Antibody Fv variants against the Veg protein of Tissierellia

The target is the Veg protein from Tissierellia: MNTKEKLAMIKKVLGNNIGRKVSLTIRRSKEEYVEIKGVIEDVFTSFFTVEVETEEQKKRTVSYSYFDVLTSQVSLKAS

The starting Fv, numbered sequentially along its heavy (H:) and light (L:) chains, is: VH: QITLKESGPTLVKPTQTLTLTCTFSGFSLSTHGLSISWIRQPPGKALEWLALITSKGVVLNNPSLKSRLTVTKDTSKNQVVLTMTNMDPVDTATYYCARGGKGDALDYWGQGTLVTVSS VL: DIQMTQSPSSLSTSVGDRVTITCRASQGIDDLLAWYQQKPGKAPKLLIYEATNLQSGVASRFSGSGSGTDFTFTISSLQPEDVATYFCQQLYRQPYTFGQGTKLEIK

This is the structural model for those sequences.
Amino acid sequence: MNTKEKLAMIKKVLGNNIGRKVSLTIRRSKEEYVEIKGVIEDVFTSFFTVEVETEEQKKRTVSYSYFDVLTSQVSLKAS
Amino acid sequence: QITLKESGPTLVKPTQTLTLTCTFSGFSLSTHGLSISWIRQPPGKALEWLALITSKGVVLNNPSLKSRLTVTKDTSKNQVVLTMTNMDPVDTATYYCARGGKGDALDYWGQGTLVTVSS
Amino acid sequence: DIQMTQSPSSLSTSVGDRVTITCRASQGIDDLLAWYQQKPGKAPKLLIYEATNLQSGVASRFSGSGSGTDFTFTISSLQPEDVATYFCQQLYRQPYTFGQGTKLEIK
Repeated sequence: MNTKEKLAMIKKVLGNNIGRKVSLTIRRSKEEYVEIKGVIEDVFTSFFTVEVETEEQKKRTVSYSYFDVLTSQVSLKAS
Repeated sequence: QITLKESGPTLVKPTQTLTLTCTFSGFSLSTHGLSISWIRQPPGKALEWLALITSKGVVLNNPSLKSRLTVTKDTSKNQVVLTMTNMDPVDTATYYCARGGKGDALDYWGQGTLVTVSS
Repeated sequence: DIQMTQSPSSLSTSVGDRVTITCRASQGIDDLLAWYQQKPGKAPKLLIYEATNLQSGVASRFSGSGSGTDFTFTISSLQPEDVATYFCQQLYRQPYTFGQGTKLEIK
């Protein structure tokens, strides 16, 4: 499966899971990762959005590209 | 029935901050997959995409203008606000707000407002 | 930034003729392309989304085709009310750039 096909699959899977609770692992730097909980909020052509809970227990919505998922800058796991 | 309308000043001086309001009706921004974009068109020139905002307040900006642009929303008023700092005569253009729908294509547009930047 | 290049920049043709306008992306954009019509003094109007899908309420003489980098917009039989400037836009990656436009005139 080439890169284009992988990105299309990522977009399709995220679109089919809008509203789904997920665990996110986010790469902050070469050696630093943060794990947070979120809900897949919406899917657009070049990015998707997730509602996440911050360390201060506030909710905010953040965006990621599908390439961020492909390169593991962000990893999502159903929870 | 779906409408958008831009409002704000039509004349600003160089260095001033422009604030434009997009007021829309006939849909809710809370519907999944929708966004509001700002676009400008200098007289006789191509369209330039400036920014969009989603229902939950996520903003994407044209990178070339990122430091000058702020986009906010008031969902209860069906309004989106564009703020653009440090205006210059090259920013003279018609400014549009438009709804992003299927394929993120801009399916409904406001009539546009001409903003002239001049001493 | 993804550059969108339209051809031709202007076109003059007769009522009833088939009109073809092309749009080329500087890199692959899949089918994430829209076509707009803009009449003087008016906002653009969406005609085609996702390269091939006709927007609701748009006349069936308008059509789009292509994927990847090369896209075509067609008017099967030109009508007087089709005099306008036509733009493509890519929706693949921000900034969501427009083509420079094709001005269409009668005769």

All structures and outcomes here are predictions from a model, and none has been checked by experiment.

What happens on changing H:leucine 52 to valine and L:leucine 32 to aspartate? The mutant outperforms the start in silico and becomes the working design. L:Asp32 still rests against target Thr45 and adds a salt bridge to target Lys11, while L:Gln94 gains a hydrogen bond to target Ser46. The shorter H:Val52 only grazes target Phe47, which the leucine packed against. The new charge pair plausibly helps, but this mutant cannot separate the two substitutions.

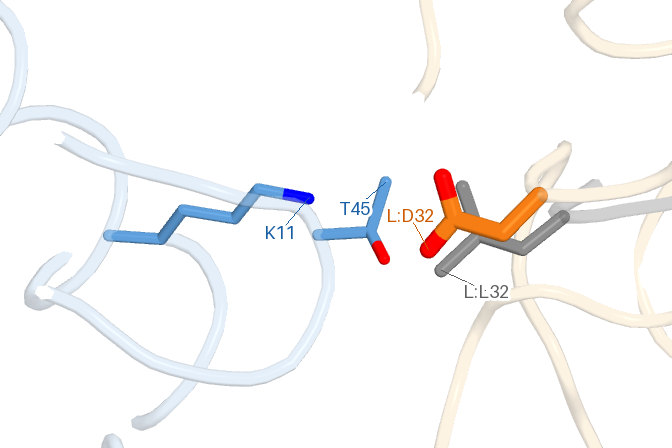
L:leucine 32 to aspartate, with the old side chain gray, the new one orange, and target Lys11 and Thr45 blue. In every panel, a dashed line is a polar contact in that particular model; the discussion ignores those that don't recur across predictions.

What about H:histidine 32 to leucine with L:aspartate 32 back to leucine? Predicted binding is much weaker, and the Fv cannot be placed reliably. In the working design, H:His32 lies against target Ile18 and Asp42 and hydrogen bonds to the latter. Leucines can supply neither that bond nor the salt bridge to target Lys11, so either loss could matter.

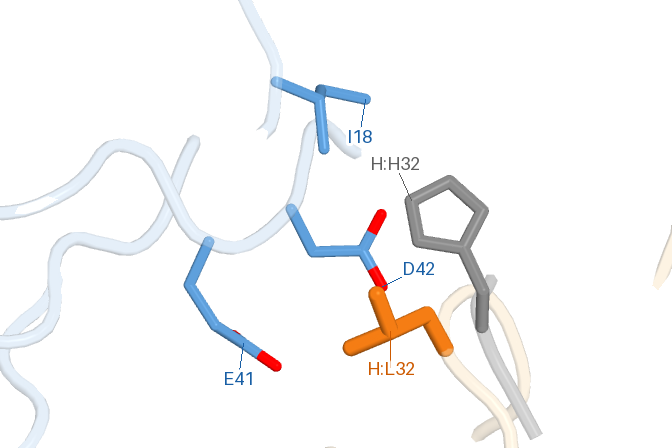
H:histidine 32 to leucine, laid onto the earlier pose beside target Ile18, Glu41 and Asp42.

How does H:histidine 32 to leucine fare alone? It scores far below the working design, again without a dependable pose. This substitution is therefore damaging by itself, probably because target Asp42 needs a polar partner.

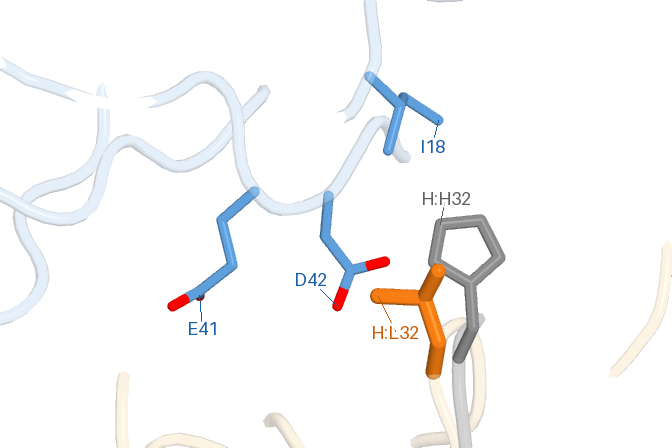
H:histidine 32 to leucine near target Ile18, Glu41 and Asp42.

What follows from L:aspartate 30 to tryptophan and L:tyrosine 92 to threonine? The result is a large predicted loss, with no settled binding arrangement. L:Asp30 forms a salt bridge with target Lys4 that a bulky, neutral tryptophan cannot keep, whereas L:Tyr92 only brushes target Leu7, Thr45 and Ser46. The missing charge is a reasonable suspect, though neither substitution is tested alone.

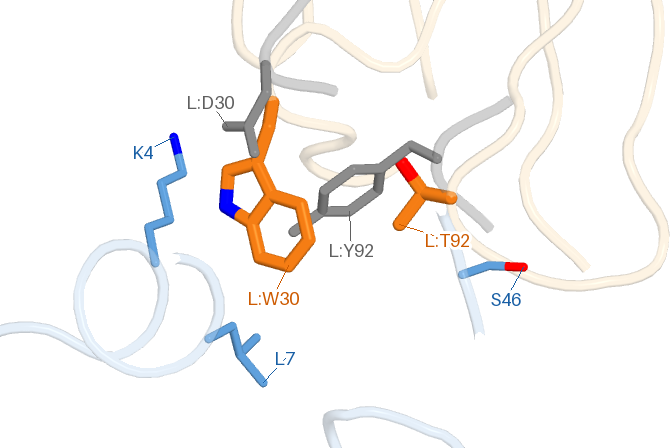
L:aspartate 30 to tryptophan and L:tyrosine 92 to threonine, with target Lys4, Leu7 and Ser46.

How does H:threonine 54 to valine compare? Predicted binding is stronger, and the valine joins the working design. Both side chains sit in the second heavy-chain binding loop, against target Phe44 and Phe47. Valine keeps threonine's branched shape but has a methyl in place of the hydroxyl, which likely suits these nonpolar rings better.

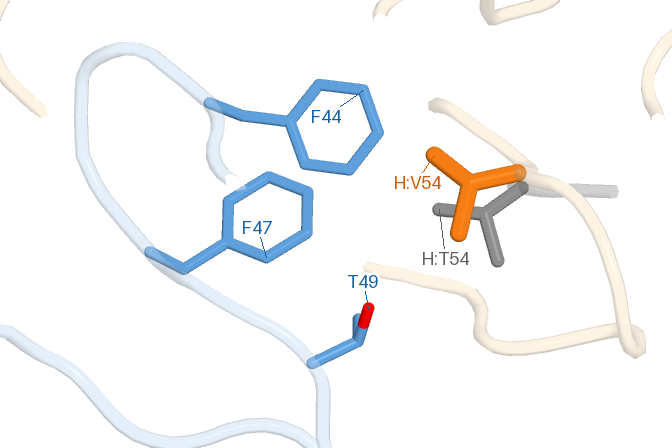
H:threonine 54 to valine beside target Phe44, Phe47 and Thr49.

What does changing H:valine 52 back to leucine do? The mutant underperforms in silico, so valine stays. Valine has no consistent target contact here, whereas leucine reaches target Phe47, and H:Lys56 also gains contact with target Glu41. These added contacts do not explain the loss, and they show that touching more of the target need not improve a design.

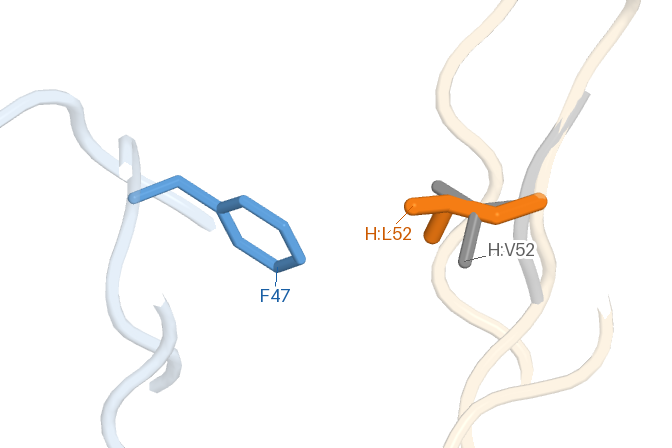
H:valine 52 to leucine next to target Phe47.

What comes of H:histidine 32 to tyrosine with L:tyrosine 92 to arginine? This is a far poorer predicted binder, and its position on the target is uncertain. In the current working design, H:His32 touches target Asp42 and hydrogen bonds to the backbone of target Glu41, a geometry the longer tyrosine may not reproduce. Arginine also brings a charge to where L:Tyr92 skims target Ser46, so the cause remains open.

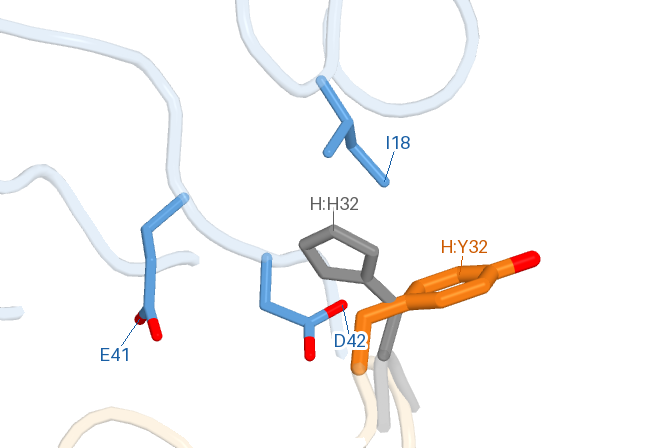
H:histidine 32 to tyrosine, superimposed on the earlier pose with target Ile18, Glu41 and Asp42.

How do H:serine 55 to aspartate and H:glycine 103 to threonine perform together? The pair scores far below the working design and yields no trustworthy complex. H:Ser55 lightly touches target Glu41, and H:Gly103 lightly touches target Thr45. Aspartate might repel the glutamate, while threonine might crowd or reshape the third heavy-chain binding loop, since glycine allows backbone angles that other residues resist.

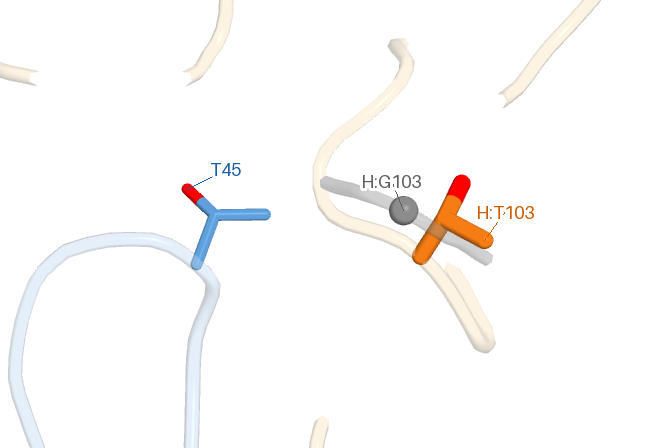
H:glycine 103 to threonine, placed on the earlier pose near target Thr45.

And H:leucine 34 to isoleucine with H:serine 55 to alanine? Predicted binding is essentially unchanged, and neither substitution is kept. Before and after, these positions make only marginal contact with target Phe44 and Glu41, respectively. The serine hydroxyl therefore seems dispensable.

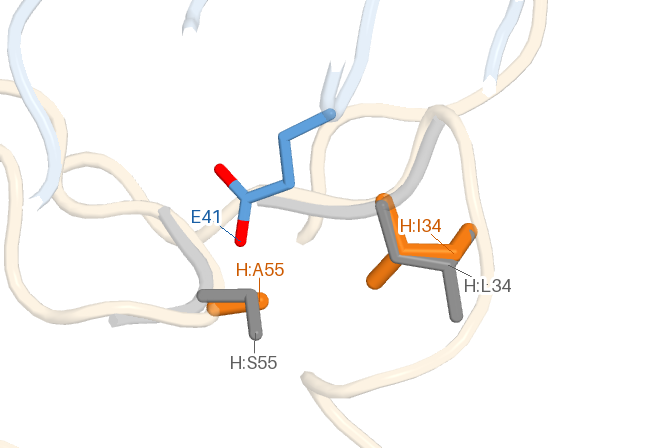
H:leucine 34 to isoleucine and H:serine 55 to alanine, with target Glu41.

What is the effect of H:aspartate 104 to tyrosine? It brings a large predicted loss and leaves the pose unresolved. H:Asp104, in the third heavy-chain binding loop, nestles against target Phe44 and Thr45 and hydrogen bonds to both the backbone and side chain of that threonine. A compact carboxylate can accept both bonds, which the much larger tyrosine probably cannot do in the same space.

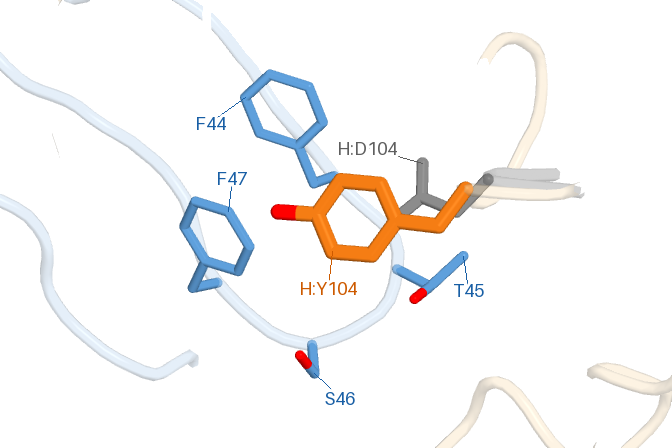
H:aspartate 104 to tyrosine, overlaid on the earlier pose with target Phe44, Thr45, Ser46 and Phe47.

Where do L:threonine 52 to serine and L:tyrosine 92 to phenylalanine leave the design? The mutant scores about level with the working design, which stays as it is. Neither L:Thr52 nor L:Ser52 engages the target steadily. L:Phe92 grazes target Thr45 and Ser46, much as the tyrosine grazes the latter, suggesting that its hydroxyl adds little.

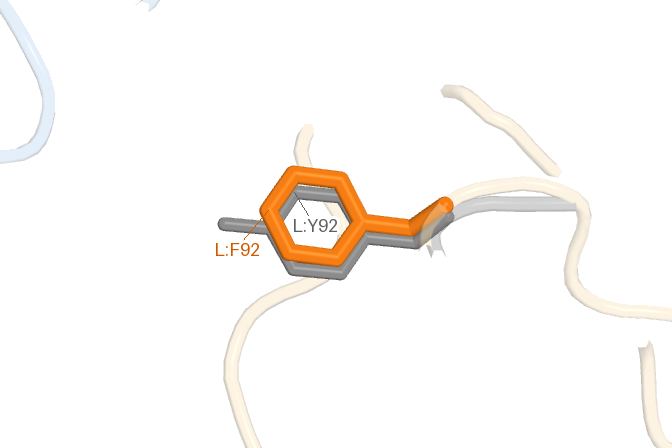
L:tyrosine 92 to phenylalanine, with no target residue near enough to draw.

What about H:leucine 29 to phenylalanine with L:glutamine 94 to leucine? Together they give a predicted gain, and both enter the working design. H:Phe29, like the leucine, has no lasting target contact, and L:Leu94 only brushes target Ser46, as the glutamine did. Elsewhere, H:Lys56 picks up contact with target Glu41. A subtle shift in the loops is possible, but the direct contacts do not explain the gain or show which substitution is responsible.

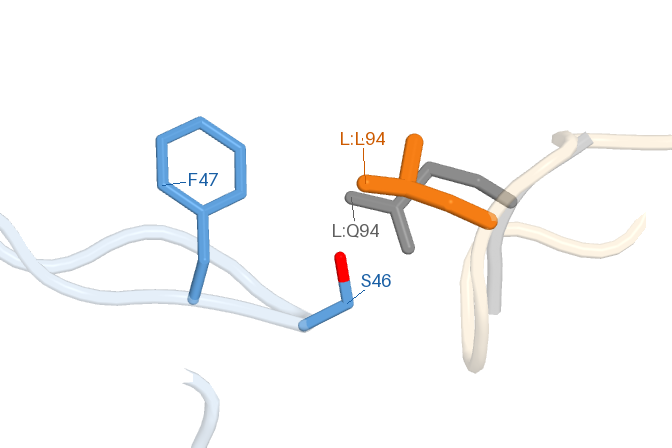
L:glutamine 94 to leucine near target Ser46 and Phe47.

How does the design respond to H:serine 35 to asparagine and H:valine 54 to isoleucine? It underperforms badly in silico, with no reliable placement. H:Ser35 sits at the edge of target Phe44, and H:Val54 fits against target Phe44 and Phe47. Both replacements are larger, so either might overfill the space around these rings.

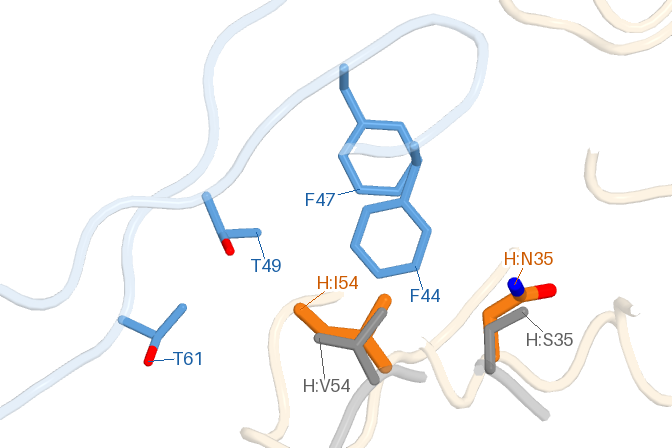
H:valine 54 to isoleucine and H:serine 35 to asparagine, with target Phe44, Phe47, Thr49 and Thr61.

What happens with H:leucine 60 to phenylalanine? Predicted binding is far weaker. The new ring lies against target Phe47 as the leucine does, but nearby H:Val58 loses its contact with target Val62. The bulkier, stiffer side chain may push this part of the antibody out of its close fit.

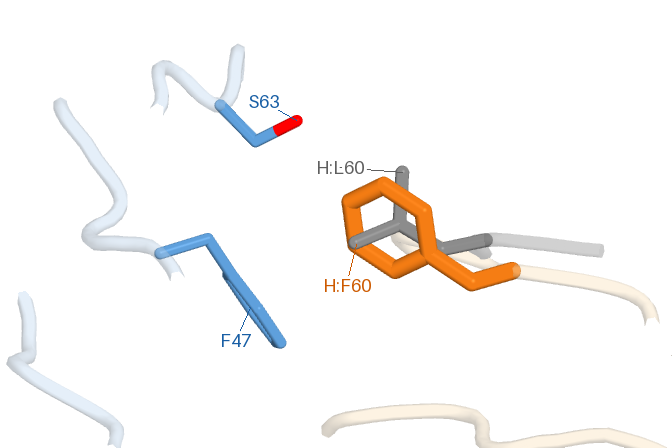
H:leucine 60 to phenylalanine beside target Phe47 and Ser63.

What results from H:histidine 32 to leucine with H:aspartate 104 to isoleucine? The mutant is a much poorer predicted binder and has no convincing pose. The original residues hydrogen bond to target Asp42 and Thr45, respectively, and hydrocarbon side chains can replace neither interaction. Since H:Leu32 alone already causes a large loss, the isoleucine's share is unknown.

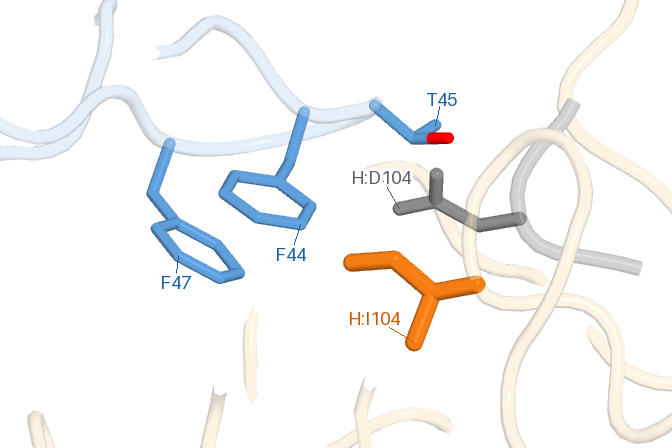
H:aspartate 104 to isoleucine among target Phe44, Thr45 and Phe47.

How do H:leucine 34 to tyrosine and H:aspartate 104 to alanine fare? They score far below the working design, and the complex is poorly defined. Alanine lacks the carboxylate that bonds to target Thr45, while tyrosine adds bulk where H:Leu34 just reaches target Phe44. Either could contribute, though lost hydrogen bonding would fit every mutant that replaces H:Asp104, whatever the new residue's size.

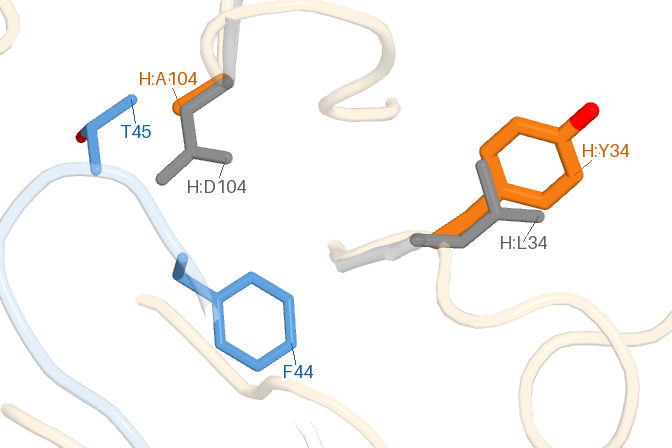
H:aspartate 104 to alanine and H:leucine 34 to tyrosine, laid onto the earlier pose with target Phe44 and Thr45.

The best design overall carries H:Phe29, H:Val52, H:Val54, L:Asp32 and L:Leu94, and it far outperforms the start in silico.

Its sequence is: VH: QITLKESGPTLVKPTQTLTLTCTFSGFSFSTHGLSISWIRQPPGKALEWLAVIVSKGVVLNNPSLKSRLTVTKDTSKNQVVLTMTNMDPVDTATYYCARGGKGDALDYWGQGTLVTVSS VL: DIQMTQSPSSLSTSVGDRVTITCRASQGIDDDLAWYQQKPGKAPKLLIYEATNLQSGVASRFSGSGSGTDFTFTISSLQPEDVATYFCQQLYRLPYTFGQGTKLEIK

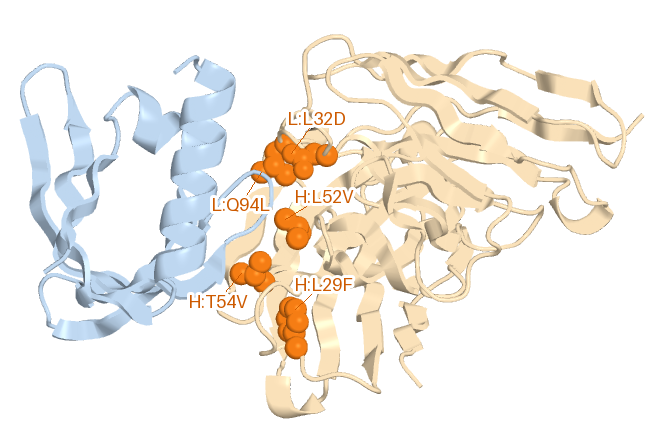
The whole final complex, with the target pale blue, the binder pale orange and side chains that differ from the start as orange spheres.

Against this target, the predictions favor precise polar contacts around a closely fitted nonpolar patch. On the polar side, they favor H:Asp104 to accept hydrogen bonds from target Thr45, and H:His32, alongside the backbone of H:Gly33, to bond with target Asp42. The L:Leu91 backbone and L:Tyr96 add hydrogen bonds to target Thr45 and Ser46, respectively. Acidic residues appear to suit the first light-chain binding loop. L:Asp30 pairs with target Lys4 and L:Asp32 rests on target Thr45, although its earlier salt bridge to target Lys11 is absent from the final model.

Around target Phe44 and Phe47, the predictions favor modest aliphatic side chains: H:Val54 and H:Leu60 in contact, with the small H:Val52 nearby. H:Lys56 and H:Val58 extend the packing toward target Thr61. The modelled outcomes argue against adding bulk around the two phenylalanines, and against trading the histidine or aspartate anchors for aromatic or purely hydrocarbon side chains.